# Reading an antibody interface on a staphylococcal YolD-like protein

The target is a YolD-like family protein from Staphylococcus: MKQFEANQHKIDRPDLSEDQIIEINHMLHFKISKNENAKISYWRSGYIHTIEGYITSINTFNNELTISNERQSDRLTIGLNELYAVE

The starting binder is an antibody Fv: VH: QVQLVESGGGVVQPGRSLRLSCAASGFTVSKFDMHWVRQAPGKGLEWVAVMSLIGGSTDYVDSVKGRFTISRDNSKNTLYLQMNRLRAEDTAVYYCARIESLMGFLLSGSDEAKKDVWGQGTTVTVSS VL: DIQMTQSPSSLSASVGDRVTITCRASQGIVELLGWYQQKPGKAPKRLIYAANELDSGVPSRFSGSGSGTEFTLTISSVQPEDFVTYYCLQYLDERVTFGGGTKVEIK

Computed backbone of the complex, before any changes:
């Protein structure tokens, strides 16, 4: 079992610095335009989670990002305000 | 009510300079990516320049780099385009625009970032 | 820079016709595409954002579809005021890029 949460205790939603937001924006542009696999860290329910996949949607109407695995069997919707990092 | 009003267009000779102004009301220009877009007579829309909401960084279409400078005066809530060494191909209607940006959503998560705002345009004619 | 290839450059239609305009992006842009209408002597007016979301006050005869690299604007029943020029715009990048435009002319 290799899925550990980044923090073993519940945390409040992190406040991201402007530099962190600039980096997230840059990485989103890069991963979308290059159609590359992305590793997204996001805060939900007290924990930092990670997921890998392709960014298939950014819905600015709903403030949501959708990431899919290659199999297309799983889609995860992440609020833009839940983003912690994009690698 | 959000509004953008351009001014400063005119007829100038090649090699001269002109400064365009874009007065904003109903929102604070420094909180949004602000753009200049131009349209030559009978032609399509061409993006010219952006001033980013983060740090005031700027970028330009290659044909105007080194000649045009986008800037803003936050105390007047006004965007500017300084155009130097004007050429005949710079002849166009110039619009200032607030265009939706992903950065704006990442910072605020707000419906305000969705709104699209354009001025009426100001005409620049560069001719002998 | 992300290139937007818009087609056709012009078309002729009669009132009531269905009109379809397409844009292709040189790279994936997910849904960060807008459709603009421009009447002669006026600033562009956004009709659609996020590829398929109608802007406020835009008639329901306008619709958008597509994601990734291929996008379509459809006018289901063209009205007299629709015989104007249309542009797509990608806004994934702050260096936003317009398509070449499509002039819709009355037949």
């Amino acid at each position: 079992m290799k899925q550990f949460e980044a923090n073993q205790h519940k945390i409040d939603r992190p406040d991201l610095s402007e530099d962190q937001i600039i980096e997230i924006n840059h990485m989103l542009h890069f991963k979308i335009s290059k159609n590359e696999n992305a590793k997204i860290s996001y805060w939900r329910s007290g924990y930092i989670h990670t997921i890998e996949g392709y960014i298939t949607s950014i819905n600015t109407f709903n403030n949501e990002l959708t990431i899919s695995n290659e199999r297309q069997s799983d889609r995860l919707t992440i609020g833009l305000n839940e983003l912690y990092a994009v690698e | 009510q959000v509004q953008l009003v351009e001014s400063g267009g005119g007829v100038v000779q090649p090699g001269r300079s002109l400064r365009l102004s874009c007065a904003a009301s109903g929102f604070t220009v420094s909180k949004f990516d602000m753009h200049w877009v131009r349209q030559a007579p009978g032609k399509g829309l061409e993006w010219v320049a952006v001033m980013s909401l983060i740090g005031g960084s700027t970028d330009y279409v290659d044909s105007v780099k080194g000649r045009f400078t986008i800037s803003r005066d936050n105390s007047k809530n006004t965007l500017y385009l300084q155009m130097n060494r004007l050429r005949a191909e710079d002849t166009a209607v110039y619009y200032c625009a607030r265009i939706e940006s992903l950065m704006g959503f990442l910072l605020s998560g707000s419906d305000e970032a969705k709104k699209d705002v354009w001025g009426q345009g100001t005409t620049v004619t560069v001719s002998s | 820079d992300i290139q937007m290839t818009q087609s056709p450059s012009s078309l002729s239609a009669s009132v009531g016709d269905r009109v379809t305009i397409t844009c292709r992006a040189s790279q994936g842009i997910v849904e960060l595409l807008g459709w603009y209408q421009q009447k002669p002597g006026k600033a562009p007016k956004r009709l659609i954002y996020a590829a398929n979301e109608l802007d406020s006050g835009v008639p329901s005869r306008f619709s958008g579809s597509g994601s990734g690299t291929e996008f379509t604007l459809t006018i289901s029943s063209v009205q007299p005021e629709d015989f104007v020029t249309y542009y797509c715009l990608q806004y994934l990048d702050e260096r936003v890029t317009f398509g070449g435009g499509t002039k819709v002319e009355i037949k």

The site has a helical face running from Glu18 to Ser33, with Leu80 nearby, and a strand from Ile55 to Asn59 that leads into a loop carrying Thr60 and Phe61. At the start, VH covers much of the helical face, VL meets its far end and the strand, and both reach the loop.

All structures and binding effects here are computed rather than measured. Numbering is sequential along each chain. Binder residues carry VH or VL, and the rest belong to the target.

## The light-chain edge

Round 1. Do VL Val30Leu and VL Glu94Arg damage binding? Prediction: they don't; binding is about stable, and the starting design stays. VL Leu30 keeps valine's contacts with Ile32, Ser57 and Ile58 and adds Thr56, while VL Arg94 gives up a faint touch on His29. Extra reach alone seems to buy little.

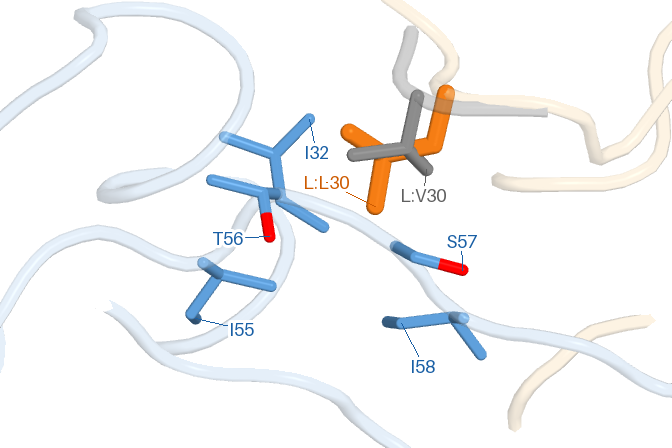
VL Val30Leu beside target Ile32 and Ile55 to Ile58, with the old side chain gray, the new one orange and target residues blue. Dashes in these pictures mark polar contacts in a single prediction; some don't hold up in repeat predictions, and the text doesn't count them.

Round 2. Is binding impaired by VL Tyr49Lys? Prediction: not at all; it is enhanced, and this becomes the running best. The framework tyrosine lay against Phe61, whereas lysine finds no steady partner. Elsewhere, VH Lys114 gains a hydrogen bond to Asn63 and VH Phe105 moves from Thr60 toward Leu80, so the benefit may be indirect.

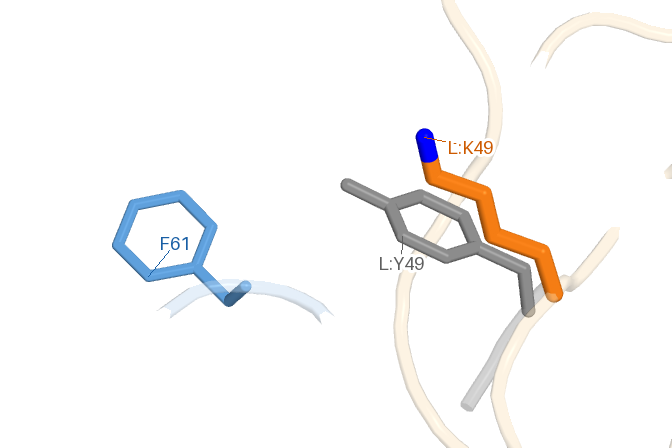
VL Tyr49Lys beside target Phe61.

Round 3. Should the pairing of VL Ile29Gln and VL Leu92His be avoided? Prediction: yes, binding drops sharply. VL Leu92 rested against His29 and Ile32, and VL Ile29 grazed Ile32. Polar replacements may suit this partly greasy patch poorly, but the variant cannot be placed reliably, so its contacts are unknown.

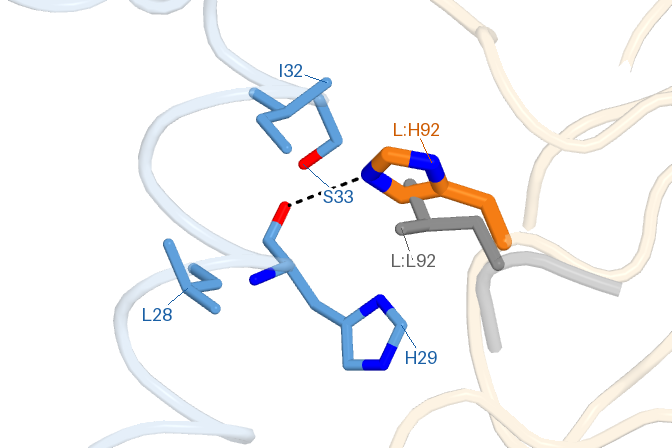
VL Leu92His with target Leu28, His29, Ile32 and Ser33.

## CDR-H3 and the neighboring VL loops

Round 4. Suppose VH Lys114Asn were present. Would this be a poorer binder? Prediction: yes, a poorer one. Lysine hydrogen-bonds to the Thr60 backbone and Asn63, while the shorter asparagine only brushes Thr60. VL Glu53 also loses its bonds to the loop, suggesting that lysine's long, charged side chain helps organize this corner.

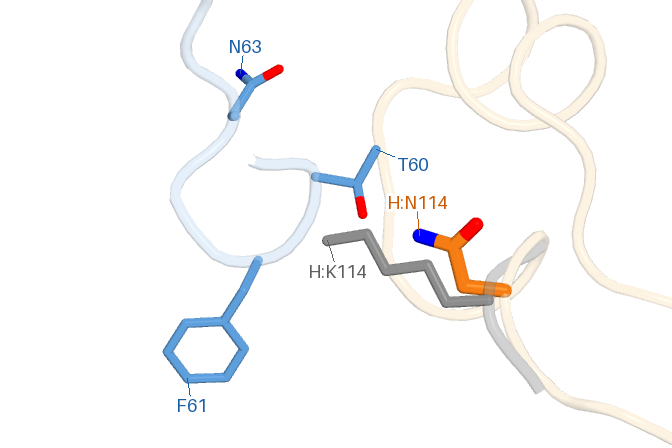
VH Lys114Asn with target Thr60, Phe61 and Asn63.

Round 5. Claim: the variant with VH Met103Thr and VL Gly28Gln binds about as well as the running best. True or false? Prediction: false; it binds far worse. VH Thr103 trades methionine's packing against Ile22 and Asn25 for a hydrogen bond to Asn25, and VL Gln28 settles against Ile32. Lost nonpolar bulk or lost glycine flexibility could be responsible.

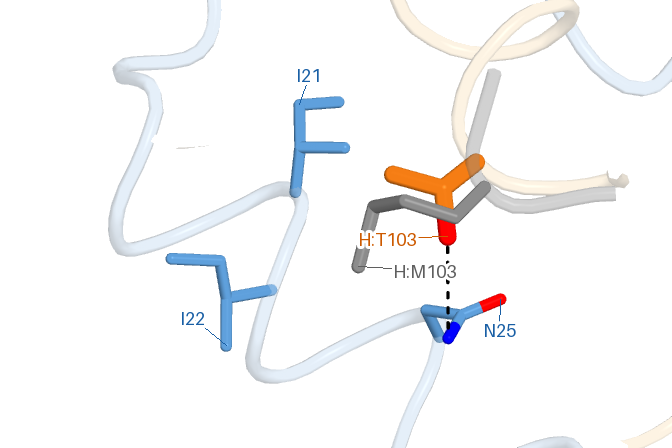
VH Met103Thr with target Ile21, Ile22 and Asn25.

Round 6. Is the variant with VL Gly28Phe and VL Val30Ser going to bind worse? Prediction: yes, much worse. VL Phe28 reaches Ile32 and Thr56, where glycine had only slight contact with the helix. VL Ser30 hydrogen-bonds to the Ile58 backbone but gives up valine's packing between helix and strand. A polar bond may be poor payment for that cover.

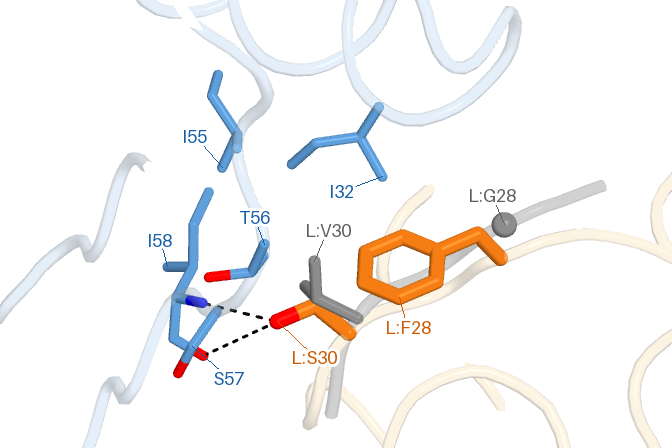
VL Val30Ser and VL Gly28Phe with target Ile32 and Ile55 to Ile58.

Round 7. Do VL Leu32Ala and VL Leu92Thr damage binding? Prediction: they do; binding suffers badly. VL Leu32 skimmed Thr60, and VL Leu92 covered His29 and Ile32. No trustworthy pose emerges once both shrink. This failure shares a position with round 3, which casts suspicion on losing VL Leu92 without isolating it.

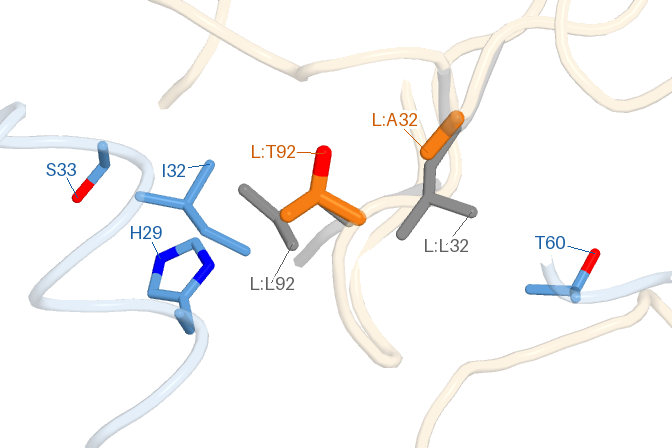
VL Leu92Thr and VL Leu32Ala with target His29, Ile32, Ser33 and Thr60.

Round 8. Is binding impaired by VH Lys114Phe with VL Asp93Asn? Prediction: yes, impaired. VH Phe114 still touches Thr60, but its ring cannot supply lysine's hydrogen bonds, and VL Glu53 again loses its bonds to the loop. VL Asn93 adds a hydrogen bond to its existing partner His29, apparently too little to compensate.

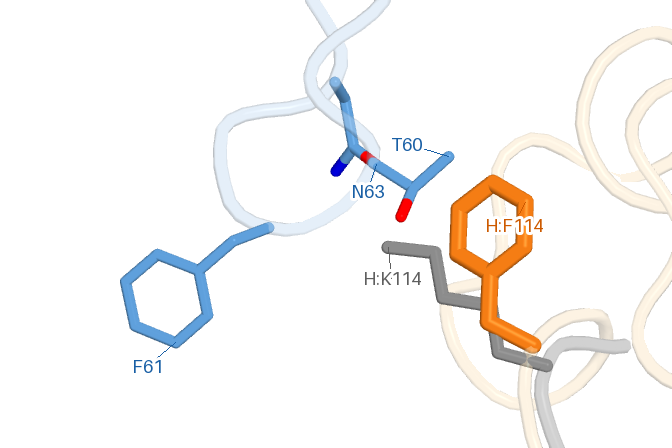
VH Lys114Phe with target Thr60, Phe61 and Asn63.

## VH along the helix and loop

Round 9. Should the pairing of VH Gly55Arg and VH Met103Leu be avoided? Prediction: no, it boosts binding, and both substitutions join the running best. Where glycine had no lasting contact, VH Arg55 forms a salt bridge with Asp19. VH Leu103 stays against Asn25 but lets go of Ile22, and VH Leu102 gains contact with Leu28 and Ile58. Charge pairing is an appealing explanation, though either substitution could contribute.

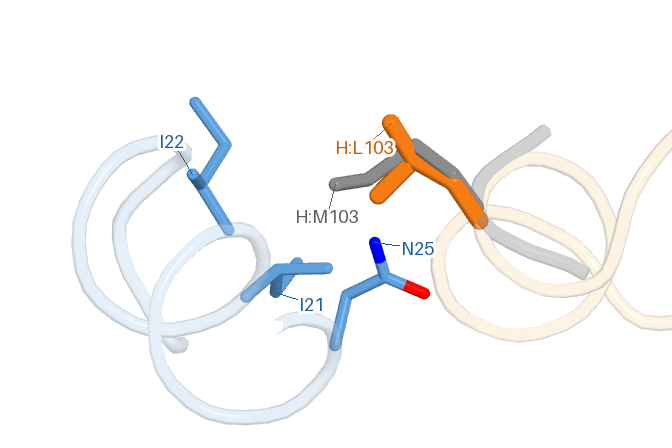
VH Met103Leu with target Ile21, Ile22 and Asn25.

Round 10. Suppose VH Lys114Asn and VL Ile29Val were present. Would this be a poorer binder? Prediction: yes, a poorer one. Lysine, now bonded to the Phe61 backbone, gives way to an asparagine bonded to Thr60. VL position 29 grazes Ile32 either way. Together with round 4, this suggests that hydrogen bonding alone cannot replace lysine's length or charge.

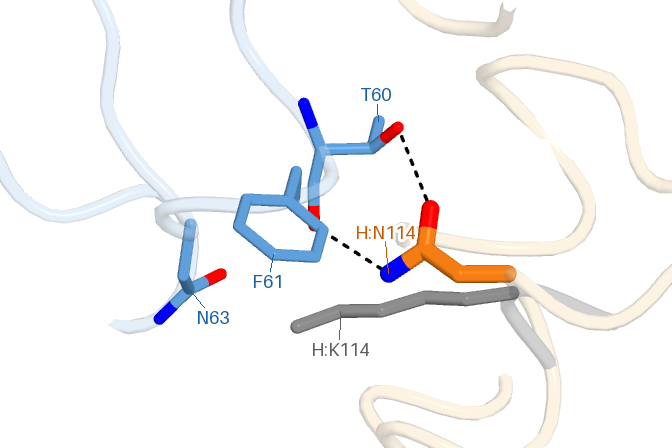
VH Lys114Asn with target Thr60, Phe61 and Asn63.

Round 11. Claim: the VH Leu107Tyr variant and the running best bind about equally. True or false? Prediction: true, about equally, so leucine stays. Tyrosine preserves the Ile21 contact and adds packing and a hydrogen bond with Glu18. Meanwhile VL Tyr91 loses its hold on Thr60, which may cancel the gain.

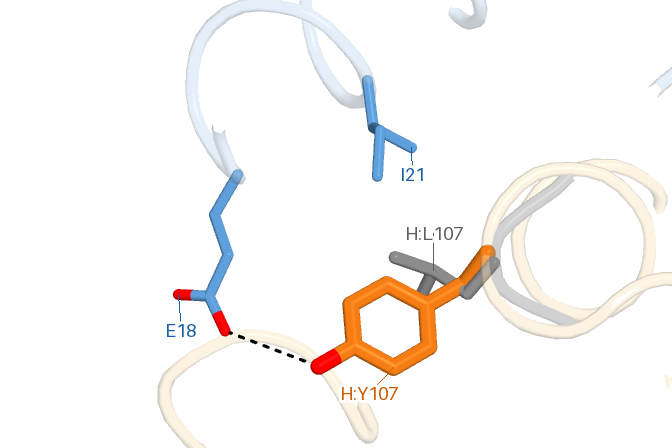
VH Leu107Tyr with target Glu18 and Ile21.

## Around Thr60 and Phe61

Round 12. Is the variant with VL Leu32Met and VL Lys49Tyr going to bind worse? Prediction: no, better, and both are carried forward. VL position 32 touches Thr60 before and after. VL Lys49 has by now settled against Phe61, and the restored tyrosine does likewise. Flexible methionine may fit more snugly, but the contacts don't explain the gain. Since round 2 favored lysine, the preference at VL 49 may depend on its surroundings.

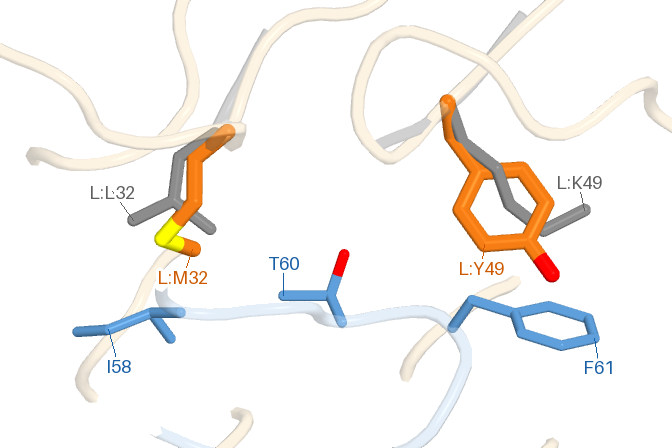
VL Leu32Met and VL Lys49Tyr with target Ile58, Thr60 and Phe61.

Round 13. Do VH Gly109Ala and VL Tyr91Ala damage binding? Prediction: they do, severely. VH Gly109's backbone bond to Asn63 disappears, as do VL Tyr91's packing and hydrogen bond with Thr60. The binder shifts, bringing the VL Ala91 backbone to His29 and breaking the VH Arg55 bridge to Asp19. One or both original residues probably help set the orientation.

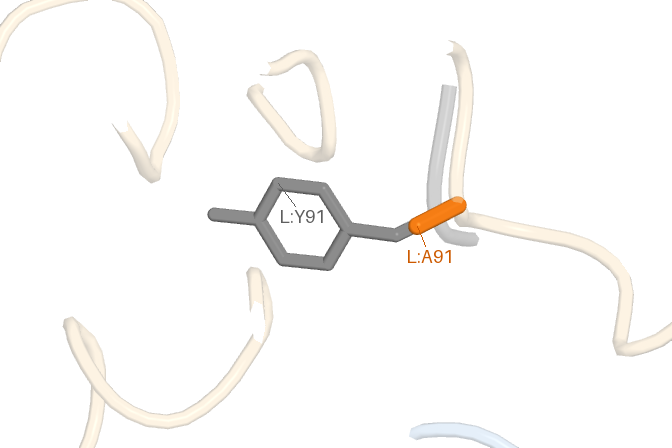
VL Tyr91Ala, with the old binder overlaid on the new pose and no target residue near enough to draw.

Round 14. Is binding impaired by VH Ile54Val with VH Phe105Leu? Prediction: yes, impaired. The smaller side chains keep their partners, Glu18 and Ile22 for VH Val54 and Thr60 for VH Leu105. Nearby, VH Lys114 loses packing with Phe61 and VL Tyr91 with Thr60, hinting at a looser fit despite new hydrogen bonds.

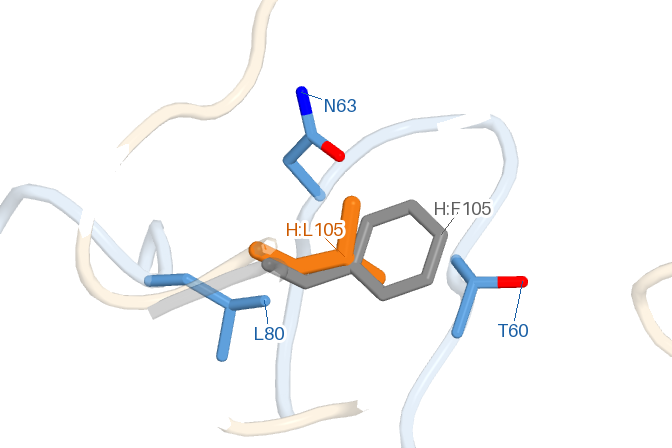
VH Phe105Leu with target Thr60, Asn63 and Leu80.

## The strand and the hydrophobic patch

Round 15. Should the pairing of VL Glu31Lys and VL Asp93Ser be avoided? Prediction: yes, binding drops steeply. VL Glu31 hydrogen-bonds to Ser57 and the Ile58 backbone, whereas lysine hardly reaches either, plausibly because its amine cannot accept hydrogen bonds as a carboxylate does. VL Ser93 also loses most of aspartate's contact with His29.

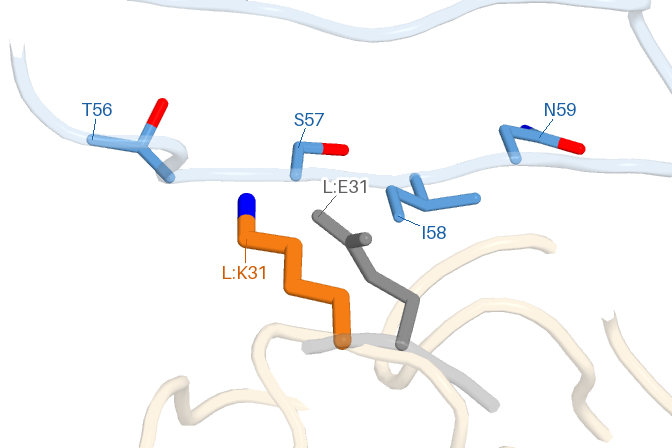
VL Glu31Lys with target Thr56, Ser57, Ile58 and Asn59.

Round 16. Suppose VH Ile54Leu and VH Leu102Tyr were present. Would this be a poorer binder? Prediction: yes, a far poorer one. VH Leu54 retains Glu18 and Ile22. VH Tyr102 keeps Leu28 and bonds to Asn25 but loses Ile58, while VH Leu106 comes away from Ile24 and Asn25. The ring may be too large for this space.

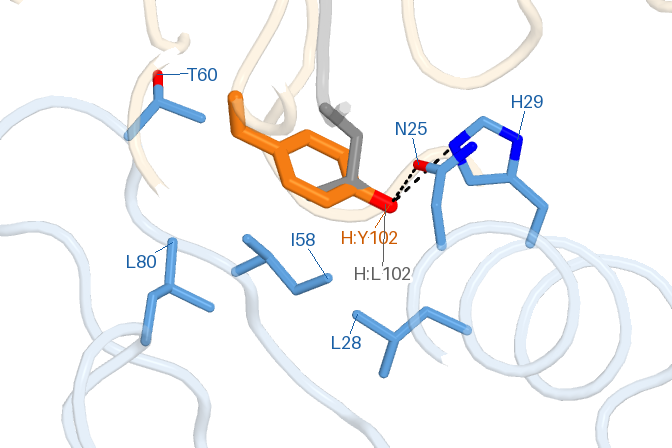
VH Leu102Tyr with target Asn25, Leu28, Ile58 and neighbors.

Round 17. Claim: the variant with VH Phe105Trp and VH Leu106Met binds about as well as the running best. True or false? Prediction: false; it binds much worse. VH Trp105 leaves Thr60 for Asn63, Leu80 and Asn81. VH Met106 meets only Ile21, abandoning leucine's seat among Ile24, Asn25, Leu28 and Leu80. Vacating that largely hydrophobic patch is a likely cost.

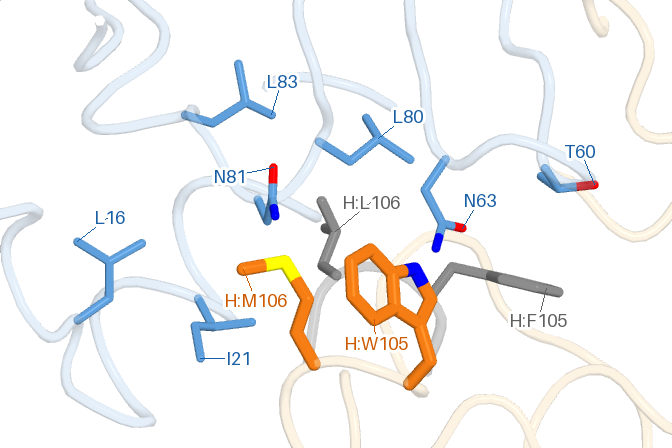
VH Leu106Met and VH Phe105Trp with target Ile21, Thr60, Asn63, Leu80, Asn81 and neighbors.

Round 18. Is the variant with VL Met32Val and VL Tyr91Ser going to bind worse? Prediction: yes, far worse. Both original residues press against Thr60, and the tyrosine also hydrogen-bonds to it. VL Val32 only skims Ile58 and Thr60, and VL Ser91 has no stable partner. Both seem too short to enclose the threonine.

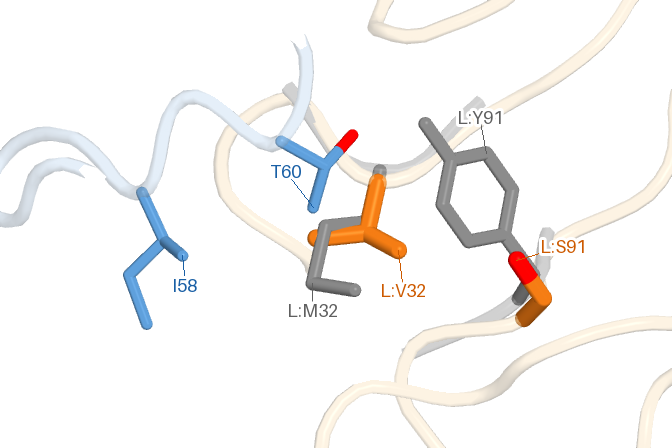
VL Met32Val and VL Tyr91Ser with target Ile58 and Thr60.

## What this target wants

The overall best design comes from round 12: VH: QVQLVESGGGVVQPGRSLRLSCAASGFTVSKFDMHWVRQAPGKGLEWVAVMSLIRGSTDYVDSVKGRFTISRDNSKNTLYLQMNRLRAEDTAVYYCARIESLLGFLLSGSDEAKKDVWGQGTTVTVSS VL: DIQMTQSPSSLSASVGDRVTITCRASQGIVEMLGWYQQKPGKAPKRLIYAANELDSGVPSRFSGSGSGTEFTLTISSVQPEDFVTYYCLQYLDERVTFGGGTKVEIK

It differs from the start by VH Gly55Arg, VH Met103Leu and VL Leu32Met. Its interface is modelled with confidence, and its predicted binding is far better than the starting design's.

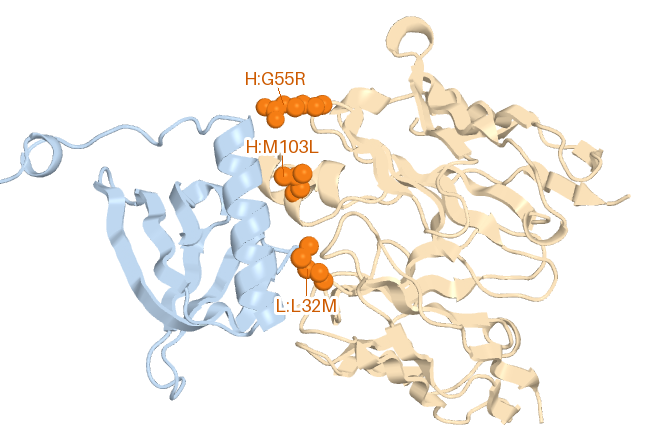
The final complex, target pale blue and binder pale orange, with side chains that differ from the start as orange spheres.

Most substitutions came in pairs, so individual preferences remain inferences. Along the helical face, the predictions favor aliphatic side chains: VH Leu106 among Ile24, Leu28 and Leu80, VH Leu102 and VL Val30 reaching across to Ile58, VL Leu92 against Ile32, VH Leu103 against Asn25, and VH Ile54 against Ile22. VH 107 accepts leucine or tyrosine.

At Thr60, they favor substantial side chains: VH Phe105, VL Met32 and VL Tyr91. Polar anchors complete the interface, with VH Arg55 opposite Asp19, VL Glu31 accepting hydrogen bonds from the strand, and VH Lys114 reaching the loop.

The predictions argue against replacing VH Lys114, shrinking the residues around Thr60, reversing the charge at VL 31, crowding CDR-H3 with larger rings at VH 102 or 105, and trading hydrophobic cover for a lone hydrogen bond. They also give reason for caution about replacing VL Gly28 or VH Gly109.